# Designing a minibinder for a YbaK domain protein

The target is a YbaK/aminoacyl-tRNA synthetase-associated domain-containing protein from the Terrabacteria group.

Target sequence: MIHLYEAFKQAGIHFERYHHRAIYTNEDAVIVKHELGFFGTETKSLFLKSKDNQYYIFLTYTTKRTDFKALSKLVGKRLSIVSSEQMQELTGQSPGAVSPFGYPSTISLIIDSDLLREEKWVFAPGKPDETFVLDVKDYQKVIALFQNPLLIFKEQEDV

Starting binder: QEEFEDEEEMRNFLQEYASGFSEEELEKIIRRFRRMGVRSKEAFEKIFKDERIRRRVLELLREQ

This is the structural model for those sequences.
Amino acid sequence: MIHLYEAFKQAGIHFERYHHRAIYTNEDAVIVKHELGFFGTETKSLFLKSKDNQYYIFLTYTTKRTDFKALSKLVGKRLSIVSSEQMQELTGQSPGAVSPFGYPSTISLIIDSDLLREEKWVFAPGKPDETFVLDVKDYQKVIALFQNPLLIFKEQEDV
Amino acid sequence: QEEFEDEEEMRNFLQEYASGFSEEELEKIIRRFRRMGVRSKEAFEKIFKDERIRRRVLELLREQ
Repeated sequence: MIHLYEAFKQAGIHFERYHHRAIYTNEDAVIVKHELGFFGTETKSLFLKSKDNQYYIFLTYTTKRTDFKALSKLVGKRLSIVSSEQMQELTGQSPGAVSPFGYPSTISLIIDSDLLREEKWVFAPGKPDETFVLDVKDYQKVIALFQNPLLIFKEQEDV
Repeated sequence: QEEFEDEEEMRNFLQEYASGFSEEELEKIIRRFRRMGVRSKEAFEKIFKDERIRRRVLELLREQ
């Protein structure tokens, strides 16, 4: 269902692609990264829905706890993580390997604004045995390719 | 110190730490944690942030 490699290749988007044993835990990801020698900021993507069945992808750091209240406020609707069964039925992706990219334009992408300061993003392309690395300066080119609406999530820094 | 407002927020928090659970499994886990008195996000995070403790908790829940 998600065919990220072919889309990036055809669009001339520069990226690194690695094949490895399936990653199921953060420990697996650390081991694989050291074995293959790639660099970049580890990210995770949450597949979300609102009660009116609109879908969103939230791209953030693997180590960061998501503030669902703040995220829902940004969107104006309460957001919930789509169940693993429903996510897999809708997208064909493995649990824990949700891609940030490659969705129909009806699905909005929400990016943690802090990630925009990073040099490279490390992410799964929907499969647990593959890893993509993208130069962050090219992220808007990727979004333009799939034409997803874009929202930027900023955490409130002061009170 | 901050507590979950409802079960939906707790479900989101749990799913973020432990992907791959079925909806039925998530309901069992949530009910169990409520009975145990786990109400704060900080307490919940301490349980699930440590992979060894998380694995042990999940194994105990599966045995039930």

All structures and binding outcomes here are computed predictions, with no measured affinities behind them.

## The first helix and the loop after it

What does E9D+E16A do to the starting binder? Its Glu9 grazes the target's Lys69 and Arg78, while its Glu16 forms a salt bridge with Lys44, hydrogen-bonds to Thr66 and rests against Leu46.

Result: The mutant is predicted to bind much more weakly, and no reliable binding mode emerges. Losing the well-connected Glu16 carboxylate is the likelier cause. The start remains the incumbent, the design to beat.

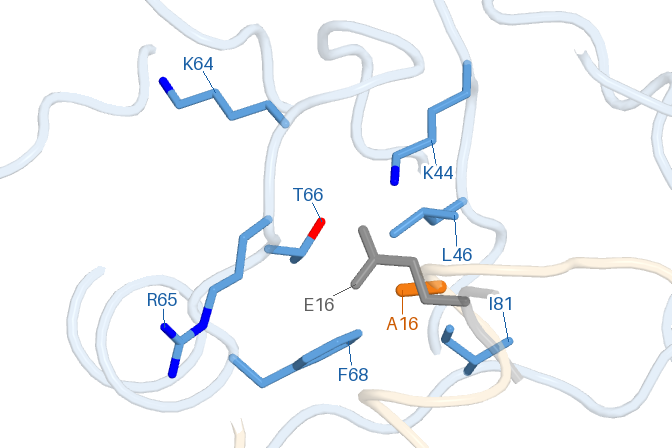
E16A near the target's Lys44, Leu46 and Thr66, with the old side chain gray, the new one orange and target residues blue. In every panel, a dashed line is a polar contact in that particular model; the text follows the consensus of the predictions, so the two can differ.

How does F21L+E23S compare? The binder's Phe21 brushes the target's Ser84, and its Glu23 hydrogen-bonds to Ser83 near the similarly charged Glu85.

Result: Predicted binding is improved, making this the incumbent. Leu21 replaces the binder's Gly20 as backbone partner to the target's Ser84, and Ser23 bonds to Glu85 through both backbone and side chain. These hydrogen bonds may explain the gain.

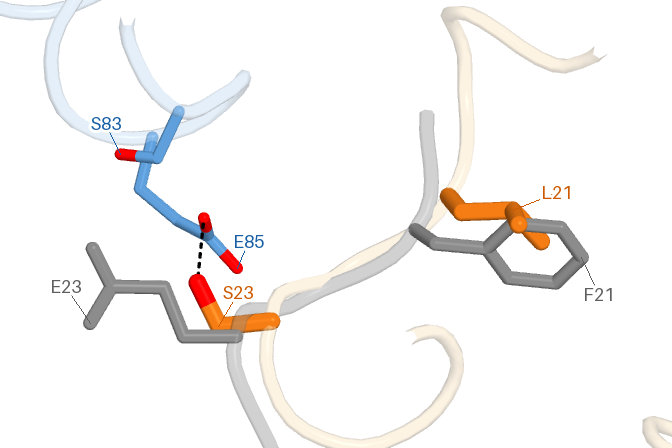
E23S and F21L by the target's Ser83 and Glu85.

What follows from F13P+S22Q? The binder's Phe13 lies against the target's Arg65, and Ser22 just reaches Glu85.

Result: The predicted effect is negative. Pro13 meets the target's Phe68 and Gln22 leans on Glu85, but the binder's Glu8 loses its salt bridge to Arg78. Proline lacks a backbone NH and probably distorts the first helix.

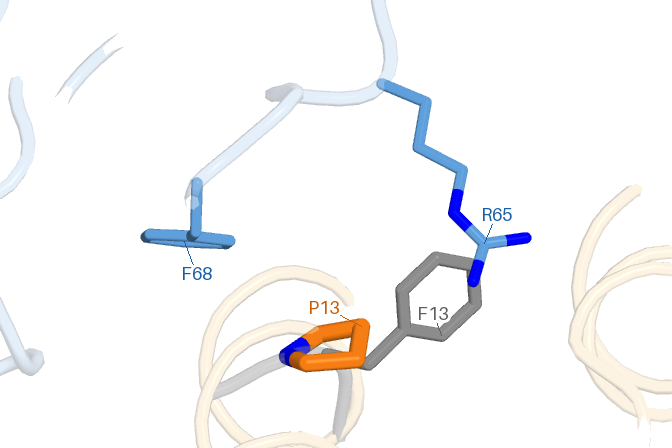
F13P with the target's Arg65 and Phe68.

Does Q15L+S19L+E51P matter? The binder's Gln15 contacts the target's Ile81, Ser19 makes a backbone hydrogen bond to Ser84, and Glu51 sits near the negative Glu27.

Result: Predicted binding is essentially unchanged, so the incumbent stays. Leu15 keeps the Ile81 contact, Leu19 moves onto the target's Gly96, and Pro51 touches Glu27. The binder's Glu45 leaves Arg65, and gains and losses may cancel.

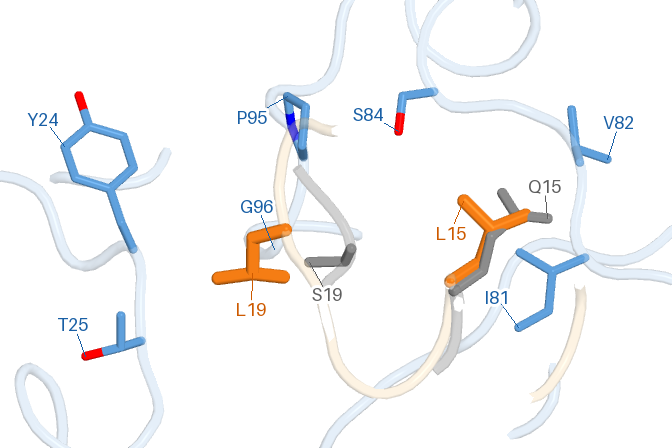
S19L and Q15L near the target's Ile81, Ser84 and Gly96.

What about S19P+S22T? Both serines are in the binder's loop, Ser19 bonding through its backbone to the target's Ser84 and Ser22 skimming Glu85.

Result: This mutant is predicted to bind more tightly and becomes the incumbent. Pro19 settles against the target's Gly96, while Thr22 only brushes Ser84 and Glu85. Leucine reached Gly96 too, so any benefit from proline may come from stiffening the loop.

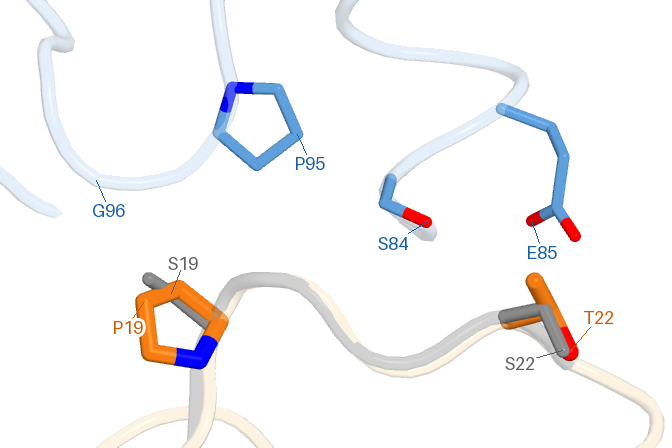
S19P and S22T near the target's Ser84, Glu85, Pro95 and Gly96.

How does E16D+P19W fare? The binder's Glu16 bonds to the target's Lys44 and Thr66 and lies along Leu46 and Arg65, while Pro19 rests on Gly96.

Result: Predicted binding is reduced. Asp16 keeps the polar bonds and meets the target's Phe68, but gives up Leu46 and Arg65. Trp19 spreads over Thr25, Asn26, Lys44 and Thr62. Its extra contacts apparently cannot offset the shorter acid, the loss of proline, or both.

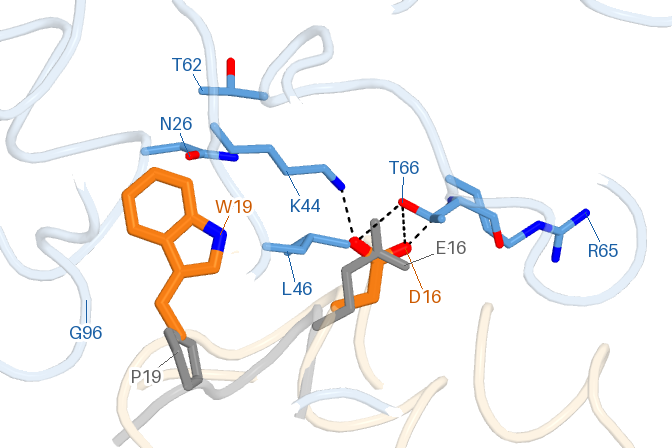
E16D and P19W among the target's Asn26, Lys44, Leu46, Thr62 and Thr66.

## Around the target's Lys69, Arg78 and Ile81

What happens with E5K+E45R? The binder's Glu5 forms a salt bridge with the target's Lys69, and Glu45 lies at the edge of Arg65.

Result: The predicted effect is strongly negative, leaving no dependable model of the complex. Both substitutions put positive charge opposite positive target residues, so repulsion is a plausible cause.

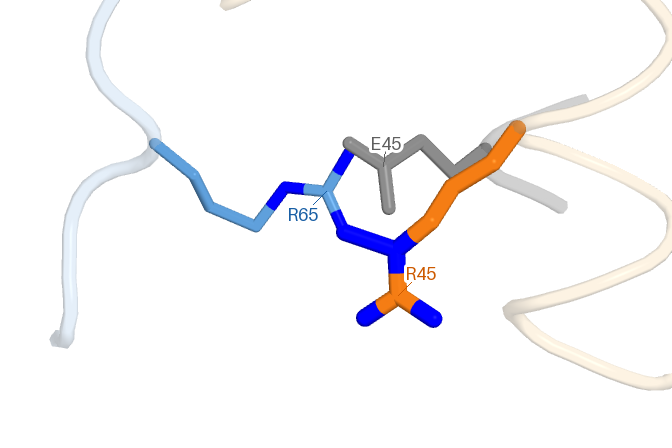
E45R beside the target's Arg65.

How does Q15L+S40T+K49S perform? The binder's Gln15 touches the target's Ile81 and hydrogen-bonds to the Val82 backbone. Ser40 and Lys49 have no lasting target contact.

Result: Predicted binding is improved, and the mutant takes over as incumbent. Leu15 trades the hydrogen bond for a purely nonpolar contact with Ile81, while Thr40 and Ser49 stay off the target. The binder's Tyr17 replaces Phe13 against Arg65, and Pro19 gains Pro95. Q15L appeared earlier in a neutral mutant, so it cannot simply be given the credit.

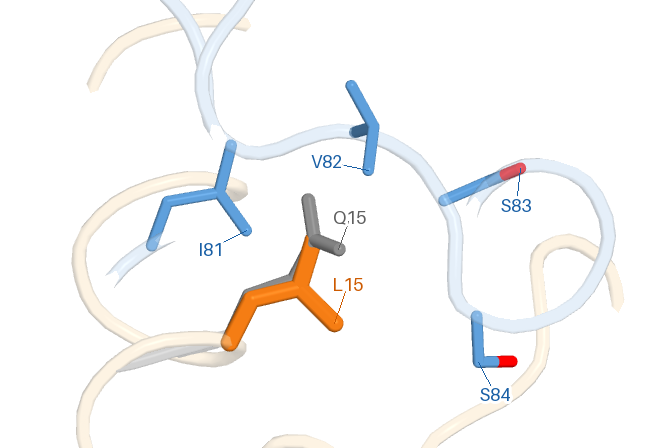
Q15L alongside the target's Ile81 to Ser84.

What do the aromatic rings of E8W+L15F do? The binder's Glu8 pairs with the target's Arg78 and hydrogen-bonds to Ser80, and Leu15 sits on Ile81.

Result: The mutant is predicted to bind more weakly. Trp8 keeps the Ser80 bond and reaches the target's Phe68, Lys69, Ser72 and Leu79, but forms no salt bridge. Phe15 adds Ser83. The binder's Asn12 slips off Ser80 and Pro19 off Pro95, suggesting that the bulk disturbs the helix's fit.

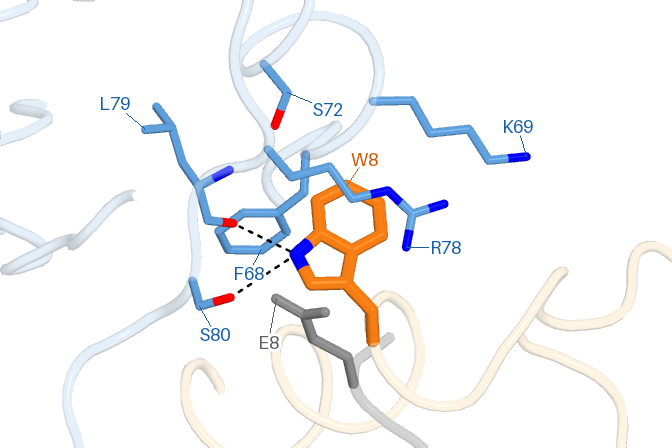
E8W amid the target's Phe68, Lys69, Ser72 and Arg78 to Ser80.

## The rim and the target's Leu79 to Glu85 stretch

Does P19A+E51D change anything? The binder's Pro19 covers the target's Pro95 and Gly96, and Glu51 touches Thr25 close to Glu27.

Result: Predicted binding holds about level, and the incumbent is kept. Ala19 retains Pro95, while Asp51 withdraws to a glancing contact with the target's Asn26. Proline thus seems dispensable, unless moving the acid away from Glu27 masks a cost.

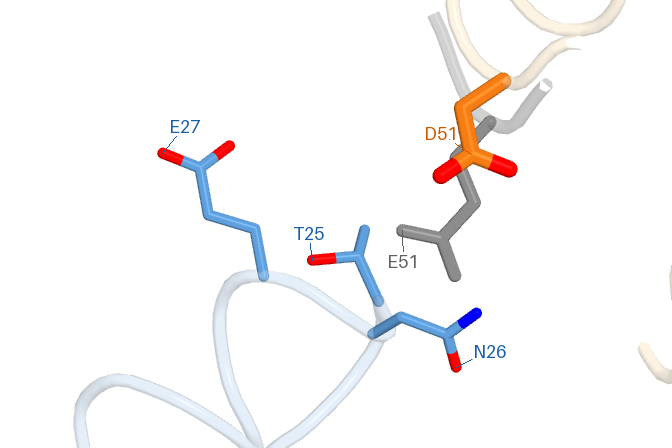
E51D near the target's Thr25, Asn26 and Glu27.

What comes of S23Y+E45Q? The binder's Ser23 hydrogen-bonds to the target's Glu85, and Glu45 forms a salt bridge with Arg65 in this incumbent.

Result: The predicted effect is negative. Tyr23 keeps only the backbone bond to Glu85, and neutral Gln45 lets go of Arg65. Either loss could contribute, as could the size of the tyrosine.

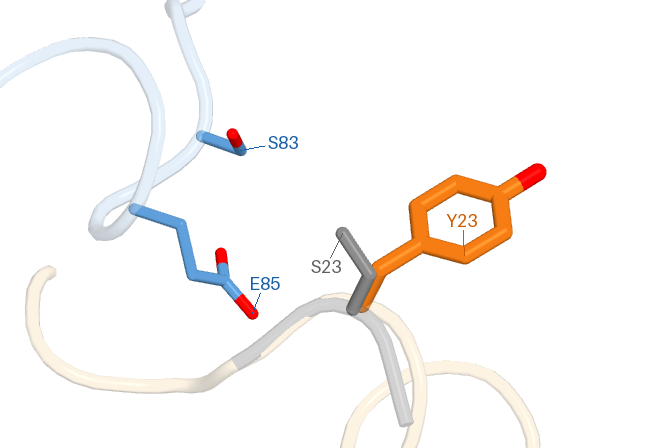
S23Y by the target's Ser83 and Glu85.

How does N12Y+L15F turn out? The binder's Asn12 nestles against the target's Phe68 and Ser80 and hydrogen-bonds to the backbone of Leu79 and Ile81. Leu15 also contacts Ile81.

Result: Predicted binding is sharply reduced, and the binder cannot be placed with confidence. Phe15 earlier allowed a bound model, so suspicion falls on Tyr12, whose ring is unlikely to reproduce a compact amide's backbone bonds.

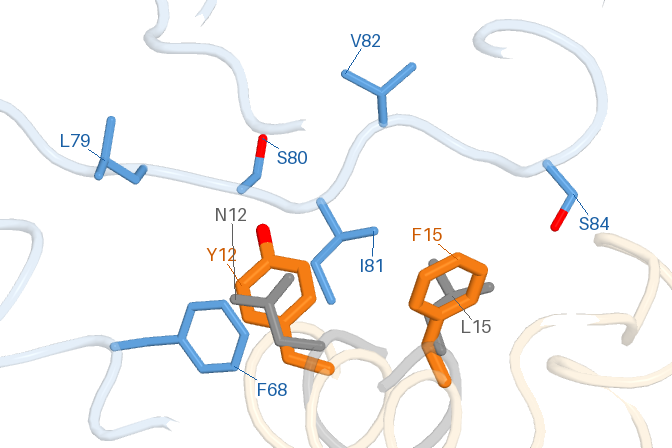
N12Y and L15F near the target's Phe68 and Leu79 to Val82.

What is the effect of A18I+G20S? The binder's Ala18 makes no regular target contact, and Gly20 lightly touches the target's Ser84 and Pro95.

Result: The mutant is predicted to bind more tightly and is the new incumbent. Ile18 stays clear of the target and Ser20 keeps the same faint touches, so contacts do not explain the gain. A less flexible loop is one possibility.

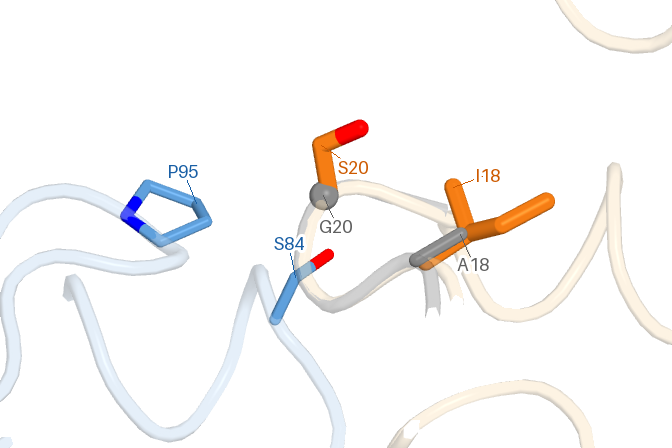
G20S and A18I near the target's Ser84 and Pro95.

## Charged positions across the interface

Where does D6W+S23D lead? The binder's Asp6 forms a salt bridge with the target's Arg78, and Ser23 bonds to Glu85.

Result: Predicted binding is greatly reduced. Trp6 finds no stable partner, and Asp23 merely grazes the target's Ser83. The binder also loses Glu5's bridge to Lys69, Glu8's packing against Arg78 and Asn12's bond to Leu79. This cluster of losses near position 6 hints that removing its acid loosens that end.

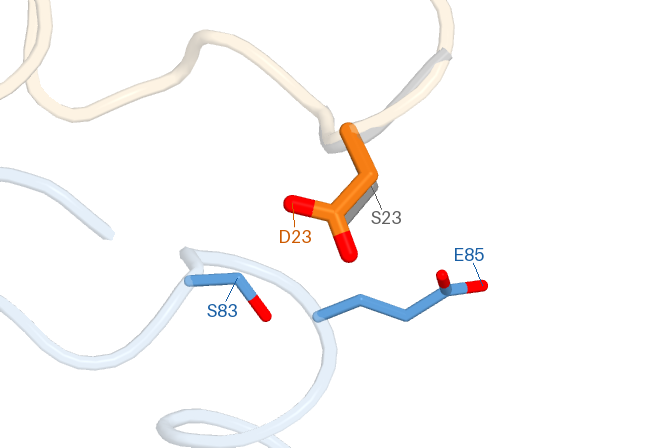
S23D beside the target's Ser83 and Glu85.

What does E8L+E16A do? The binder's Glu8 engages the target's Arg78 and Ser80, while Glu16 engages Lys44, Leu46, Arg65 and Thr66.

Result: The mutant is predicted to bind far more weakly. Leu8 still touches Arg78 and Ser80 but without polar bonds, Ala16 scarcely reaches Lys44 and Ile81, and the binder's Tyr17 leaves Arg65. Nonpolar side chains seem poor replacements for this pair of acids.

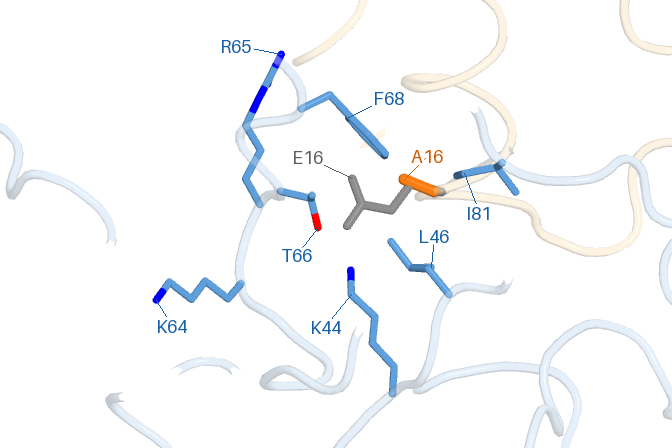
E16A facing the target's Lys44, Leu46, Thr66 and Ile81.

And E8D+L26A? The binder's Glu8 bonds to the target's Arg78 and Ser80, whereas Leu26 has no consistent target contact.

Result: The predicted effect is roughly neutral, and the incumbent stands. Asp8 only brushes the target's Lys51 and Arg78, and Ala26 remains off the interface. The binder's Pro19 loses Pro95, but Glu5 packs against Lys69, Ser20 bonds to Ser84 and Ser23 to Ser83. These gains, or the retained negative charge, may cover for the lost bridge.

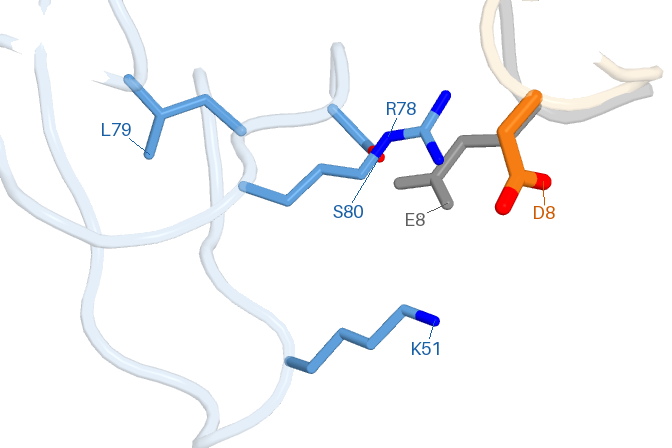
E8D near the target's Lys51, Arg78 and Ser80.

How does E8S+E16P compare? Again the binder's Glu8 starts out paired with the target's Arg78, and Glu16 with Lys44 and Thr66.

Result: The predicted effect is strongly negative. The binder adopts a different position, where neither new residue holds onto the target. Removing both charges while putting proline in the helix probably undoes the original fit.

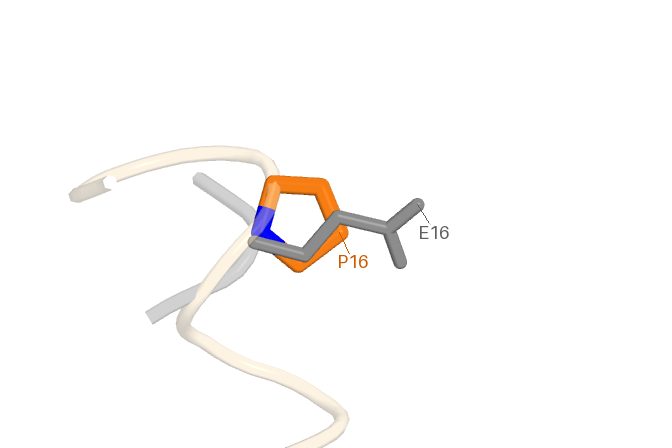
E16P, with the old binder laid onto the new pose and no target residue close enough to draw.

What about S23D+E51P? The binder's Ser23 hydrogen-bonds to the target's Glu85, and Glu51 bonds to Thr25 while lying against Glu27.

Result: Predicted binding is about unchanged, so neither substitution is kept. Asp23 preserves the backbone bond despite facing a like charge, and Pro51 touches Glu27 without one. The effects may cancel, but tolerance of Asp23 here points toward D6W as the larger problem earlier.

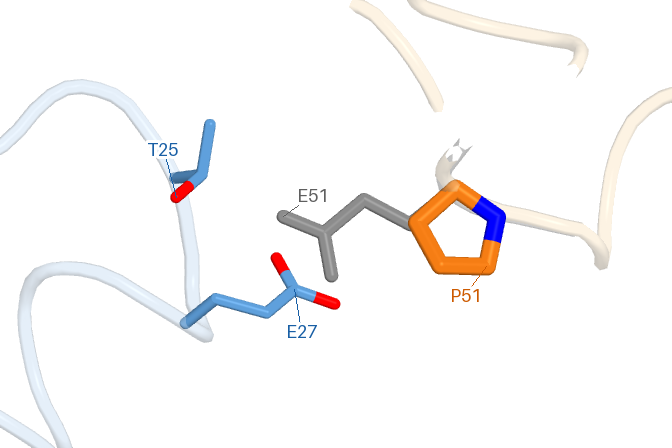
E51P next to the target's Thr25 and Glu27.

## What the target asks of a binder

The best design carries Q15L+A18I+S19P+G20S+F21L+S22T+E23S+S40T+K49S. It is predicted to bind much more tightly than the start, with a confidently modelled interface.

Final binder: QEEFEDEEEMRNFLLEYIPSLTSEELEKIIRRFRRMGVRTKEAFEKIFSDERIRRRVLELLREQ

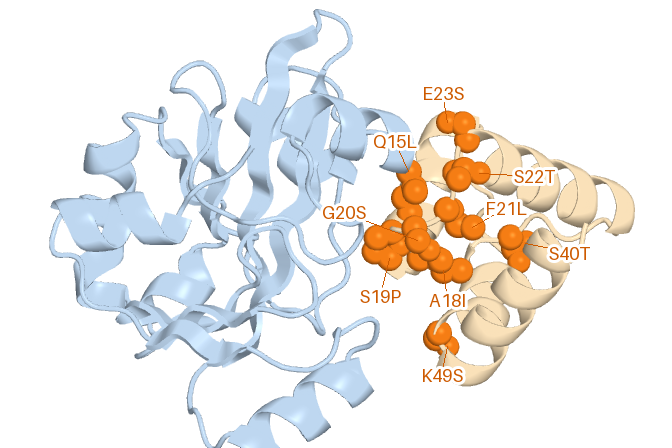
The final complex, with the target pale blue, the binder pale orange and side chains that differ from the start as orange spheres.

The predictions favor an acidic binder face: Glu5 opposite the target's Lys69, Asp6 and Glu8 (or Asp8) near Arg78, and Glu16 reaching Lys44 and Thr66. They also favor the small amide of the binder's Asn12 against the Leu79 and Ile81 backbone, and a moderately sized nonpolar Leu15 on Ile81.

Beyond the first helix, the preferred binder has a compact proline or alanine at 19 beside the target's Pro95, backbone bonds from 21 and 23 to Ser84 and Glu85, and a small polar residue such as serine at 23. Position 51 appears permissive.

Because substitutions were always combined, individual preferences remain inferences. The predictions argue against removing or reversing the charges facing the target's basic residues, putting proline in the first helix, and introducing large aromatic rings at binder positions 6, 8, 12, 15, 19 or 23, even where they add contacts.